Antibody replacements against a Deinococcus DUF5753 protein

The target was a DUF5753 domain-containing protein from Deinococcus, possibly just one domain of it.

Target sequence: MGWRIFATAEIRDSHATLYLTPQQTVCLRAKAGEALLLDRAYATVEDAIMDAAVQPQLPQPLYDALLDAVERRSHAEAEELRWTPQWPDDS

Starting antibody Fv, numbered sequentially along each chain: VH: QVQLLESGAVLARPGTSVKISCKASGFTSTSDSIHWVKQRPGQGLEWIGGNIGGPDVIMYDPKFQGRVTITADTSTSTVFMELSSLRSEDTAVYYCARILNNTLAYWGQGTLVTVSS VL: DIQMTQSPSSLSASVGDRVTITCKASQDISGLLSWYQQKPEKAPKSLIYYADRLEDGVPSRFSGSGSGTDYTLTISSLQPEDFATYYCLQNYETPFTFGGGTKVEIK

Modelled complex:
């Protein structure tokens, strides 16, 4: 299994990527220009979205775009994958 | 609004190296999610590699592993691709492009690398 | 690695024709397929992402469809500016792979 880009979002100079490792760890990385806003690993996509929702440094329009991208992707893919919660390796 | 500006064309001899650049500018100027695509004259597109999303998370197609190195200078929002041990089949246009919505949404103008015989 | 088989490799068509181009993946790619148009001496241009979503500014005569392993790009009424080479790309998992391309020529 290779690496997968699950969802991306951008608004003005802010960019976010949600991606999966071959071990199915969920990673969320967000930047404003080159300034790092968030770079964390999670067990599930839901955990990543819940954490992003409480990060005051994430612009609300970026979070909204990311959530929309995740919902779009989750509809097509989540039913096939049968998401199972697991802890990130760095917990 | 994103622009990707690549460095100029290169004429190189076999056995040498070339390093080409891709500078991101505009509203979304981050060096993240920049990928490289090769196109030989009269031929199709070929994904070389790119930044998947984490720091130093750079993946390559196995066909290029070992000869290609992708790096970034975040102080200038510039991504580099270095290709070593050049041969005639490396003559191609090299594009940088940015991934958004699981597509290569923004493309550089291409850099022609010509390896002289 | 996921192989993408694009067909036909070339076709000749007249203005107004309906054109259909297919890509087949060697495994299920869950709709994570994009389509690109390339004119001579120009960078490719993104047309469609997520198999069926048109990029902004792409005319509605372009459409994408498919799921699983089988994907189709359709041009409902070919226009003079549509003579180009078209590529699919799977970006479901690395290494990302292009189809071989389809050259659409006049007549």

All structures and binding outcomes described here were predicted by computer rather than measured.

The first round changed light-chain L to V at position 32, in CDR-L1, and the result was predicted to bind better. Valine packed against the target's R73 as leucine had, and light Y50 now reached R73 too, although some heavy-chain contacts with target R12 and R29 disappeared. The shorter side chain may have let the light chain settle closer to the helix carrying R73. This design became the incumbent, the best so far and the basis for further replacements.

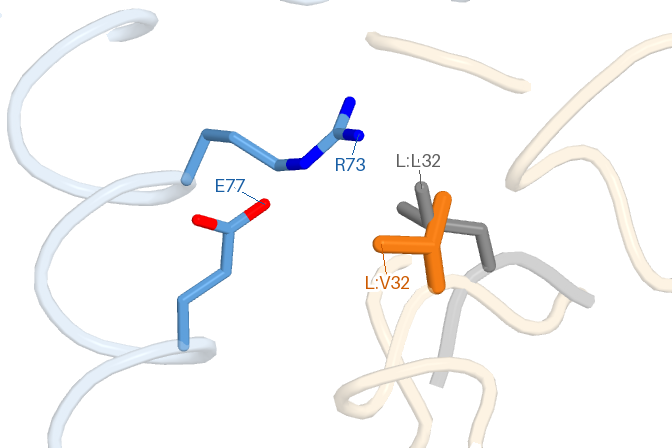
Light L to V at position 32 near target R73 and E77, with the old side chain gray, the new one orange and target residues blue. Only one of the repeated predictions is pictured each time, with dashes for its possible hydrogen bonds; the description keeps to bonds found in a majority of the models.

Round two combined heavy N to D at position 101 with light S to R at position 30. The pair was expected to help and was kept. In CDR-H3, aspartate preserved the backbone hydrogen bond to target T8 and added a salt bridge to R72. In CDR-L1, serine had merely rested against target E77, whereas arginine also formed a salt bridge and a hydrogen bond to its backbone. Each new charge met an opposite one, though their separate contributions were unknown.

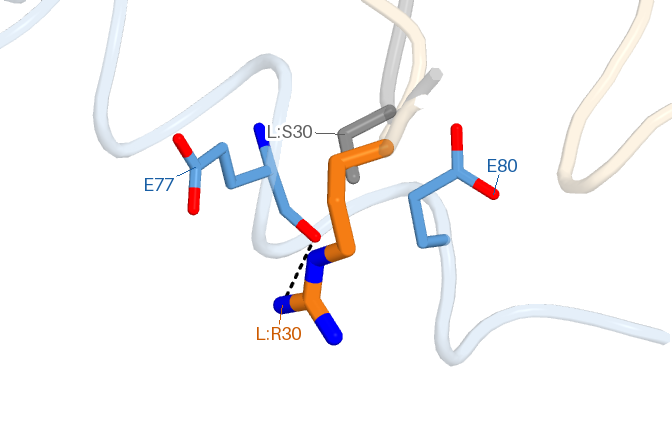
Light S to R at position 30, with target E77 and E80.

Next came heavy L to S at position 100 and light R to Y at position 53, giving an expected stronger binder and a new incumbent. Heavy position 100 only grazed the target with either residue. Light R53, in CDR-L2, had placed its positive charge beside the target's R72. Tyrosine kept the packing without that repulsion, and light Y49 gained a hydrogen bond to R72. Relief of the charge conflict was the likelier explanation.

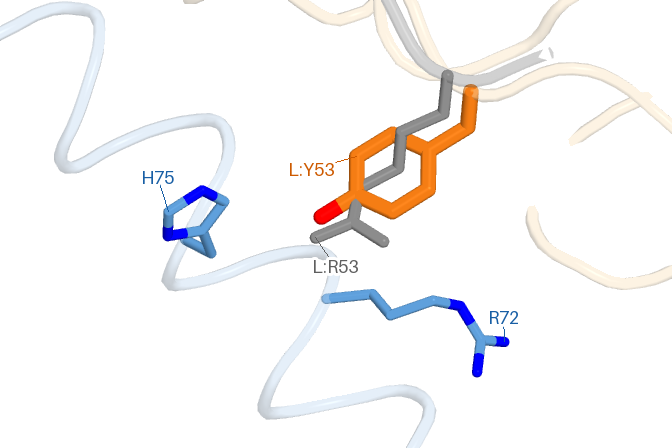
Light R to Y at position 53, with target R72 and H75.

Round four made heavy M to F at position 59, light Y to H at position 53 and light T to I at position 94. This design was predicted to bind much worse. Heavy F59 still lay against target W3, but light H53 lost hold of R72. In CDR-L3, light I94 kept the backbone pairing with W3 but lacked the hydroxyl through which threonine had also bonded to that residue's backbone. Either loss could have mattered.

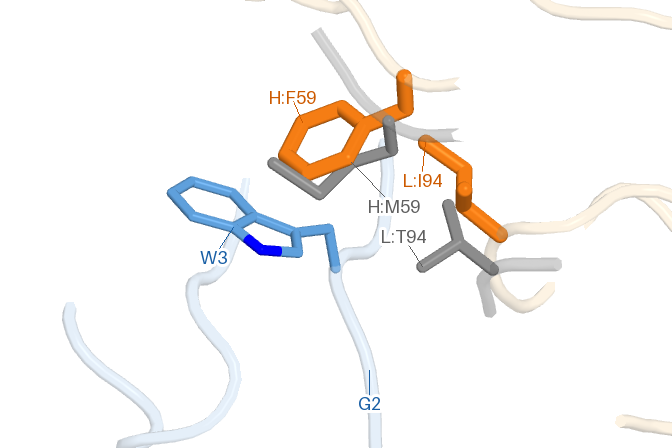
Light T to I at position 94 and heavy M to F at position 59, with target G2 and W3.

In round five, heavy I to L at position 52, heavy S to N at position 100 and light Y to S at position 53 were together expected to hurt. Heavy I52, in CDR-H2, had packed against target W3, I5 and Y19; leucine, branched differently, missed Y19. Heavy position 100 remained marginal. Light S53 made no lasting contact, again suggesting that tyrosine's broad ring suited target R72.

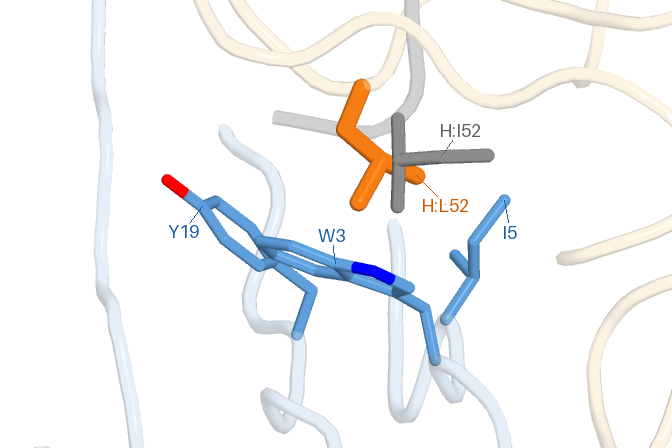
Heavy I to L at position 52, with target W3, I5 and Y19.

Round six tried heavy G to S at position 53 alone, and the design was expected to be a much weaker binder. The glycine backbone had been hydrogen bonded to target R29, while serine only brushed T17. Heavy G54 took over the bond to R29, but heavy D32 lost its salt bridge there and heavy I52 left target Y19. With these neighbours, adding a side chain apparently disturbed the loop.

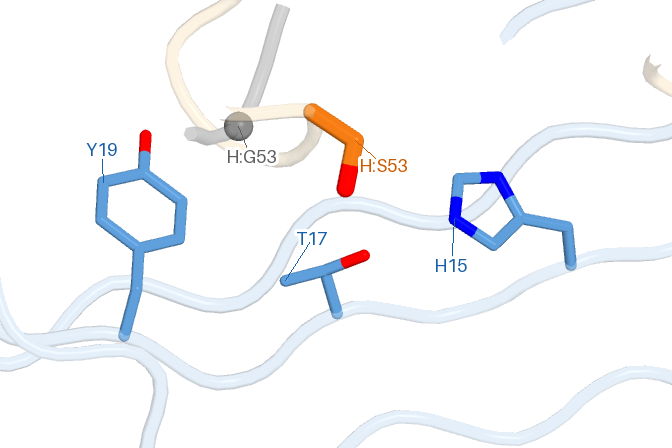
Heavy G to S at position 53, with target H15, T17 and Y19.

Round seven changed the heavy chain by S to K at position 31, I to Q at position 52 and V to W at position 57. It was predicted to bind far worse, and the antibody shifted on the target. Heavy position 31 traded a backbone hydrogen bond to target E34 for packing against G33. Polar Q52 gave up isoleucine's hydrophobic contacts, while W57 spread over target W3, I5, T17 and Y19. Heavy D56 gained salt bridges to target R29 and K31 as heavy D32 lost them. The bulky tryptophan may have displaced the loop.

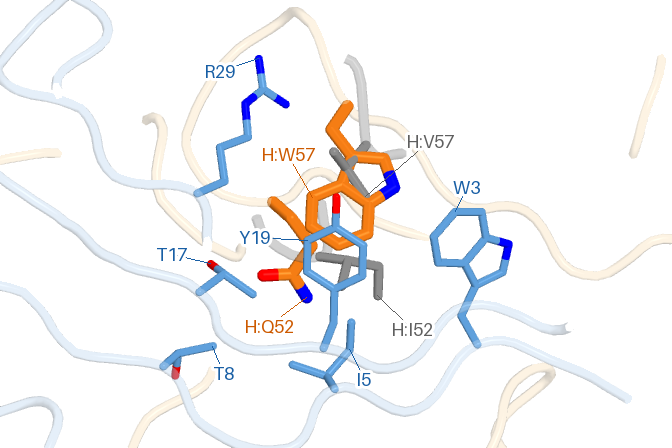
Heavy V to W at position 57 and I to Q at position 52, with target W3, I5 and Y19 and the old binder laid onto the new pose.

The eighth round introduced heavy T to I at position 30, S to P at position 33 and D to I at position 101, which were expected to hurt badly. In CDR-H1, I30 no longer packed against target H15, and P33 could not make serine's hydrogen bond to it. Heavy I101 retained the backbone bond to target T8 but had no charge to pair with R72. Losing these polar interactions plausibly contributed.

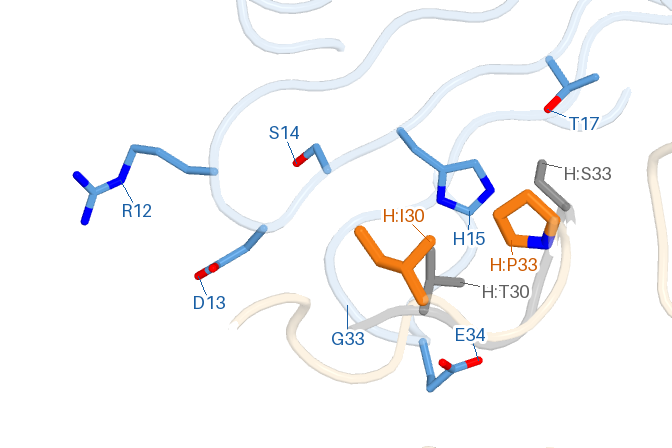
Heavy T to I at position 30 and S to P at position 33, with target H15 and E34.

With heavy T to E at position 30 and V to T at position 57, round nine was predicted to bind about as well as the incumbent, which stayed. Heavy E30 left target H15 and sat near the like-charged E34, while heavy T57, similar in shape to valine, kept the packing on target W3 and Y19. Unless the effects cancelled, both positions had some latitude.

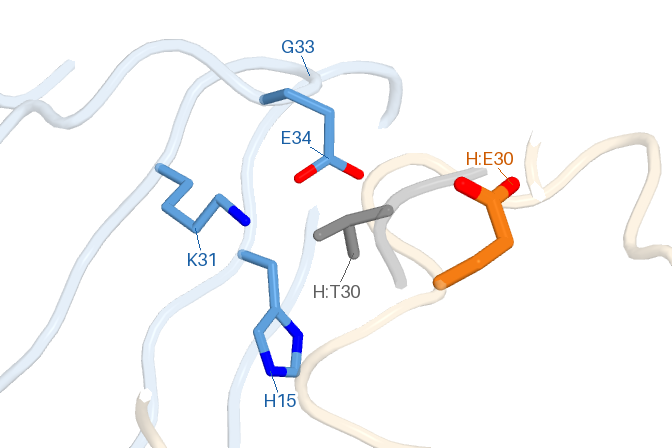
Heavy T to E at position 30, with target H15 and E34.

Round ten joined heavy T to R at position 30 with light D to H at position 28 and light T to L at position 94. The expected result was a weaker binder. Heavy R30 found no stable partner. Light H28 replaced a repulsion with a hydrogen bond to target E80, a seemingly useful exchange. However, light L94 lost the hydroxyl bond to target W3, as isoleucine had, and heavy V57 and D101 lost contacts too. One attractive contact did not carry the combination.

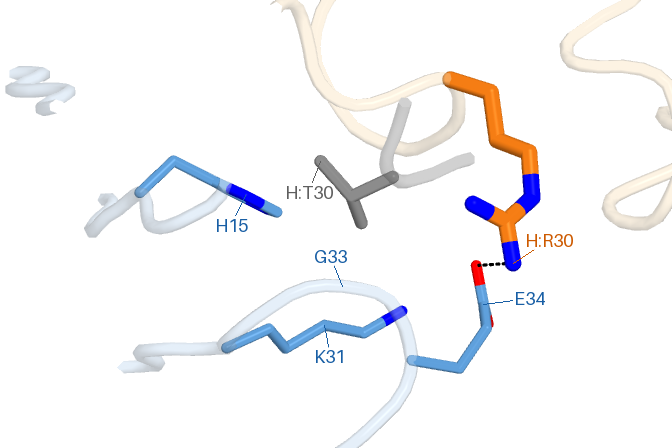
Heavy T to R at position 30, with target H15, K31 and E34.

Round eleven made heavy S to F at position 33, G to S at position 53 and P to D at position 55. It was predicted to bind better and became the incumbent. F33 exchanged a hydrogen bond to target H15 for packing against T8 and H15. S53 gave up the backbone bond to target R29, but now bonded through its backbone to T17 and packed on Y19. Where proline had only skimmed R29, D55 formed salt bridges to both R29 and K31. The same serine had been expected to hurt alone, so its value seemed to depend on its neighbours; removing the rigid proline may have let the loop accommodate it.

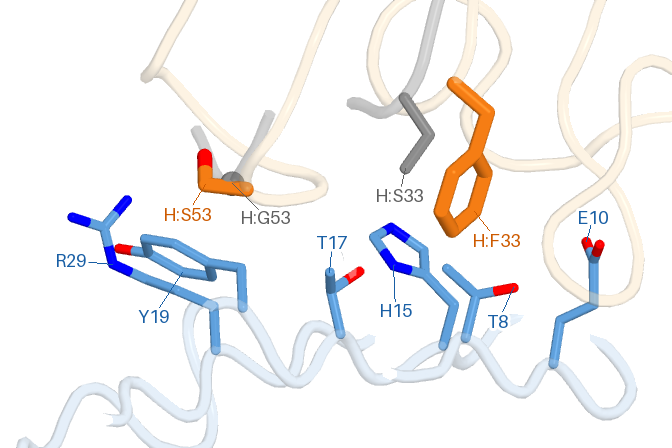
Heavy G to S at position 53 and S to F at position 33, with target T8, H15, T17 and Y19.

Heavy N to Y at position 51 and light F to L at position 96 followed in round twelve, and were expected to hurt greatly. Heavy position 51 hardly reached target I5 either way. Light F96, in CDR-L3, had packed against I5, but the smaller leucine fell away, and heavy S53 lost its bond to target T17. Lost hydrophobic contact or crowding by the tyrosine could have been responsible.

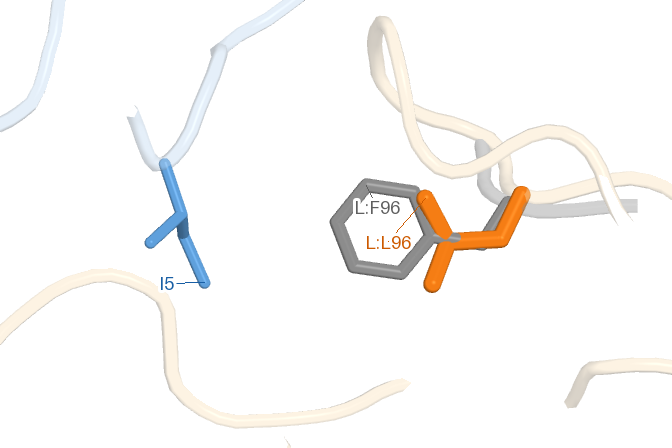
Light F to L at position 96, with target I5.

Round thirteen, with heavy I to R at position 52, light Y to H at position 92 and light T to S at position 94, produced an expected far weaker binder. Charged heavy R52 kept target Y19 but abandoned the hydrophobic W3 and I5. Light H92 still packed on target R4 without tyrosine's hydrogen bond. Light S94 retained the hydrogen bonds to W3 but lost the packing, suggesting that threonine supplied both a useful hydroxyl and a useful methyl group.

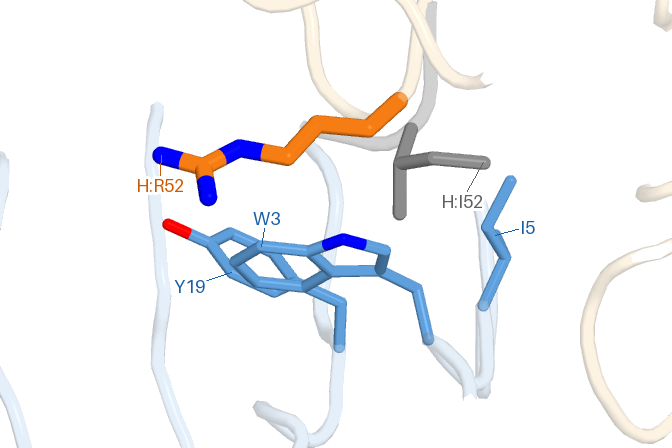
Heavy I to R at position 52, with target W3, I5 and Y19.

In round fourteen, light R to K at position 30 and light F to Y at position 96 were predicted to bind worse. Lysine lay against target E77 and E80 as arginine had, but Y96 barely met target I5, and heavy D55 lost its salt bridge to target K31. The added hydroxyl may have fitted poorly in this nonpolar spot.

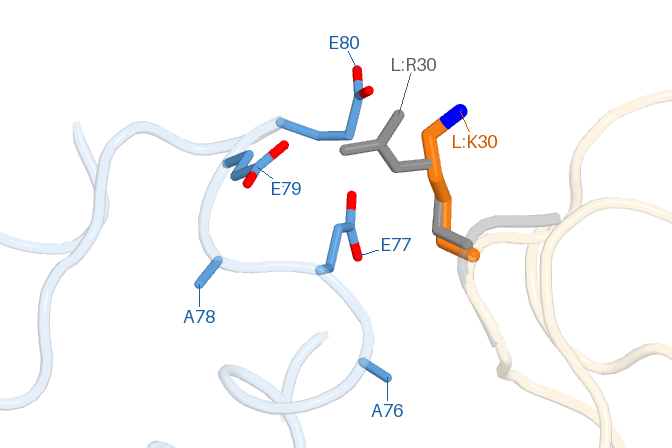
Light R to K at position 30, with target E77 and E80.

Round fifteen made heavy S to G at position 53 and light Y to G at position 50, a pair expected to hurt severely. Heavy G53 lost the bond to target T17 and the packing on Y19. Light Y50, in CDR-L2, had hydrogen bonded to the backbone of target F6 while packing against R72 and R73, linking a strand to a helix. Glycine could do neither job, which probably explained part of the decline.

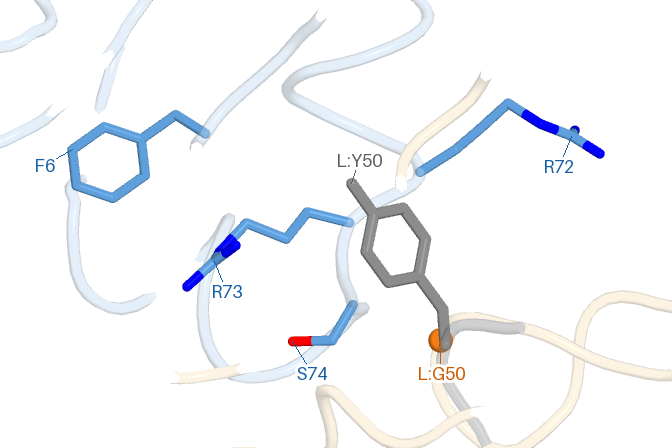
Light Y to G at position 50, with target F6, R72 and R73.

Round sixteen brought heavy S to Q at position 53, G to D at position 54 and I to V at position 99, and was predicted to bind much worse. Q53 turned from target T17 and Y19 toward R29 and K31. D54, replacing a glycine that hardly touched the target, paired with K31 but approached the negative E34. V99 lost only faint contacts. Heavy F33 also left target T8 and heavy I52 left W3, so the new polar contacts seemed to come at the expense of packing.

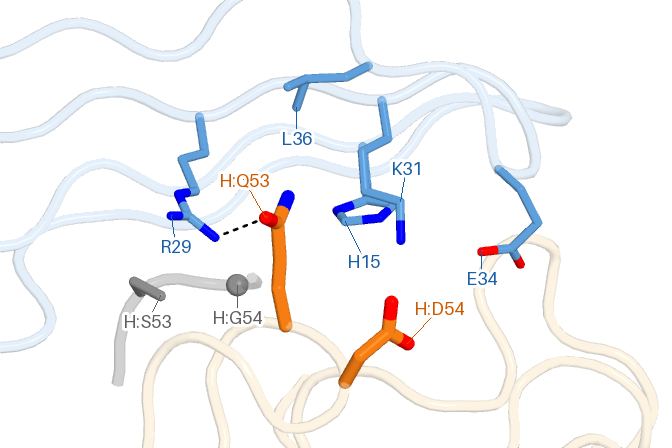
Heavy S to Q at position 53 and G to D at position 54, with target R29, K31 and E34 and the old binder laid onto the new pose.

In round seventeen, heavy G to R at position 54 and D to V at position 55 gave an expected weaker binder. Neither new residue held a contact. Valine removed the salt bridges to target R29 and K31, and arginine brought positive charge to a loop facing those basic residues, a likely mismatch.

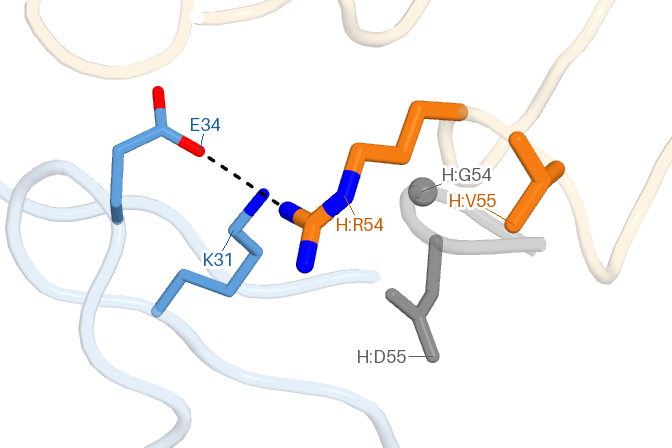
Heavy G to R at position 54 and D to V at position 55, with target K31 and E34 and the old binder laid onto the new pose.

The best design overall was therefore the incumbent from round eleven, predicted to bind far better than the start and with a confidently modelled interface. It carried heavy F33, S53, D55, S100 and D101 and light R30, V32 and Y53.

Its sequence was: VH: QVQLLESGAVLARPGTSVKISCKASGFTSTSDFIHWVKQRPGQGLEWIGGNISGDDVIMYDPKFQGRVTITADTSTSTVFMELSSLRSEDTAVYYCARISDNTLAYWGQGTLVTVSS VL: DIQMTQSPSSLSASVGDRVTITCKASQDIRGVLSWYQQKPEKAPKSLIYYADYLEDGVPSRFSGSGSGTDYTLTISSLQPEDFATYYCLQNYETPFTFGGGTKVEIK

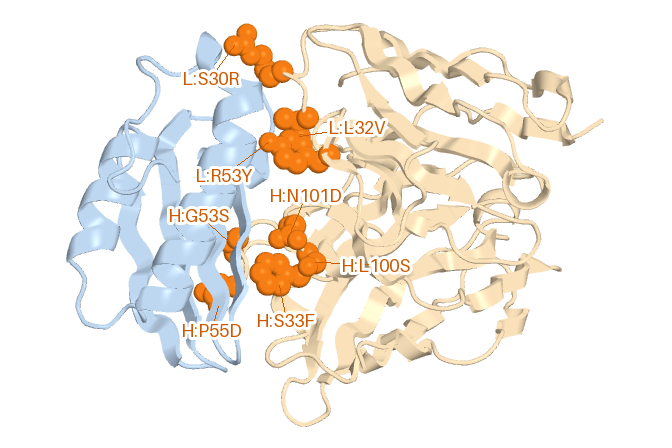
The whole final complex, with the target pale blue, the binder pale orange and side chains that differ from the start as orange spheres.

Since most replacements came in groups, preferences at single positions remained inferences. Over the target's W3, I5 and Y19, the predictions favored well-fitting nonpolar side chains: heavy I52 and M59, light F96, and a compact valine or threonine at heavy 57. Light T94 offered both hydrogen bonding and packing to W3, while light Y92 and E93 held target R4. Heavy F33 covered target T8 and H15, and heavy S53 suited T17 and Y19 when accompanied by heavy F33 and D55.

Around this core, the predictions favored complementary charges: heavy D32, D55 and D56 facing target R29 and K31, heavy R98 facing E10, heavy D101 facing R72, and light R30 beside E77 and E80. Against target R72 and R73 they favored tyrosines at light 50 and 53 and a small valine at light 32. They disfavored positive charge beside R72, polar or charged residues at heavy 52, larger side chains at heavy 54, loss of the hydroxyl at light 94, and new contacts gained by disrupting the existing packing.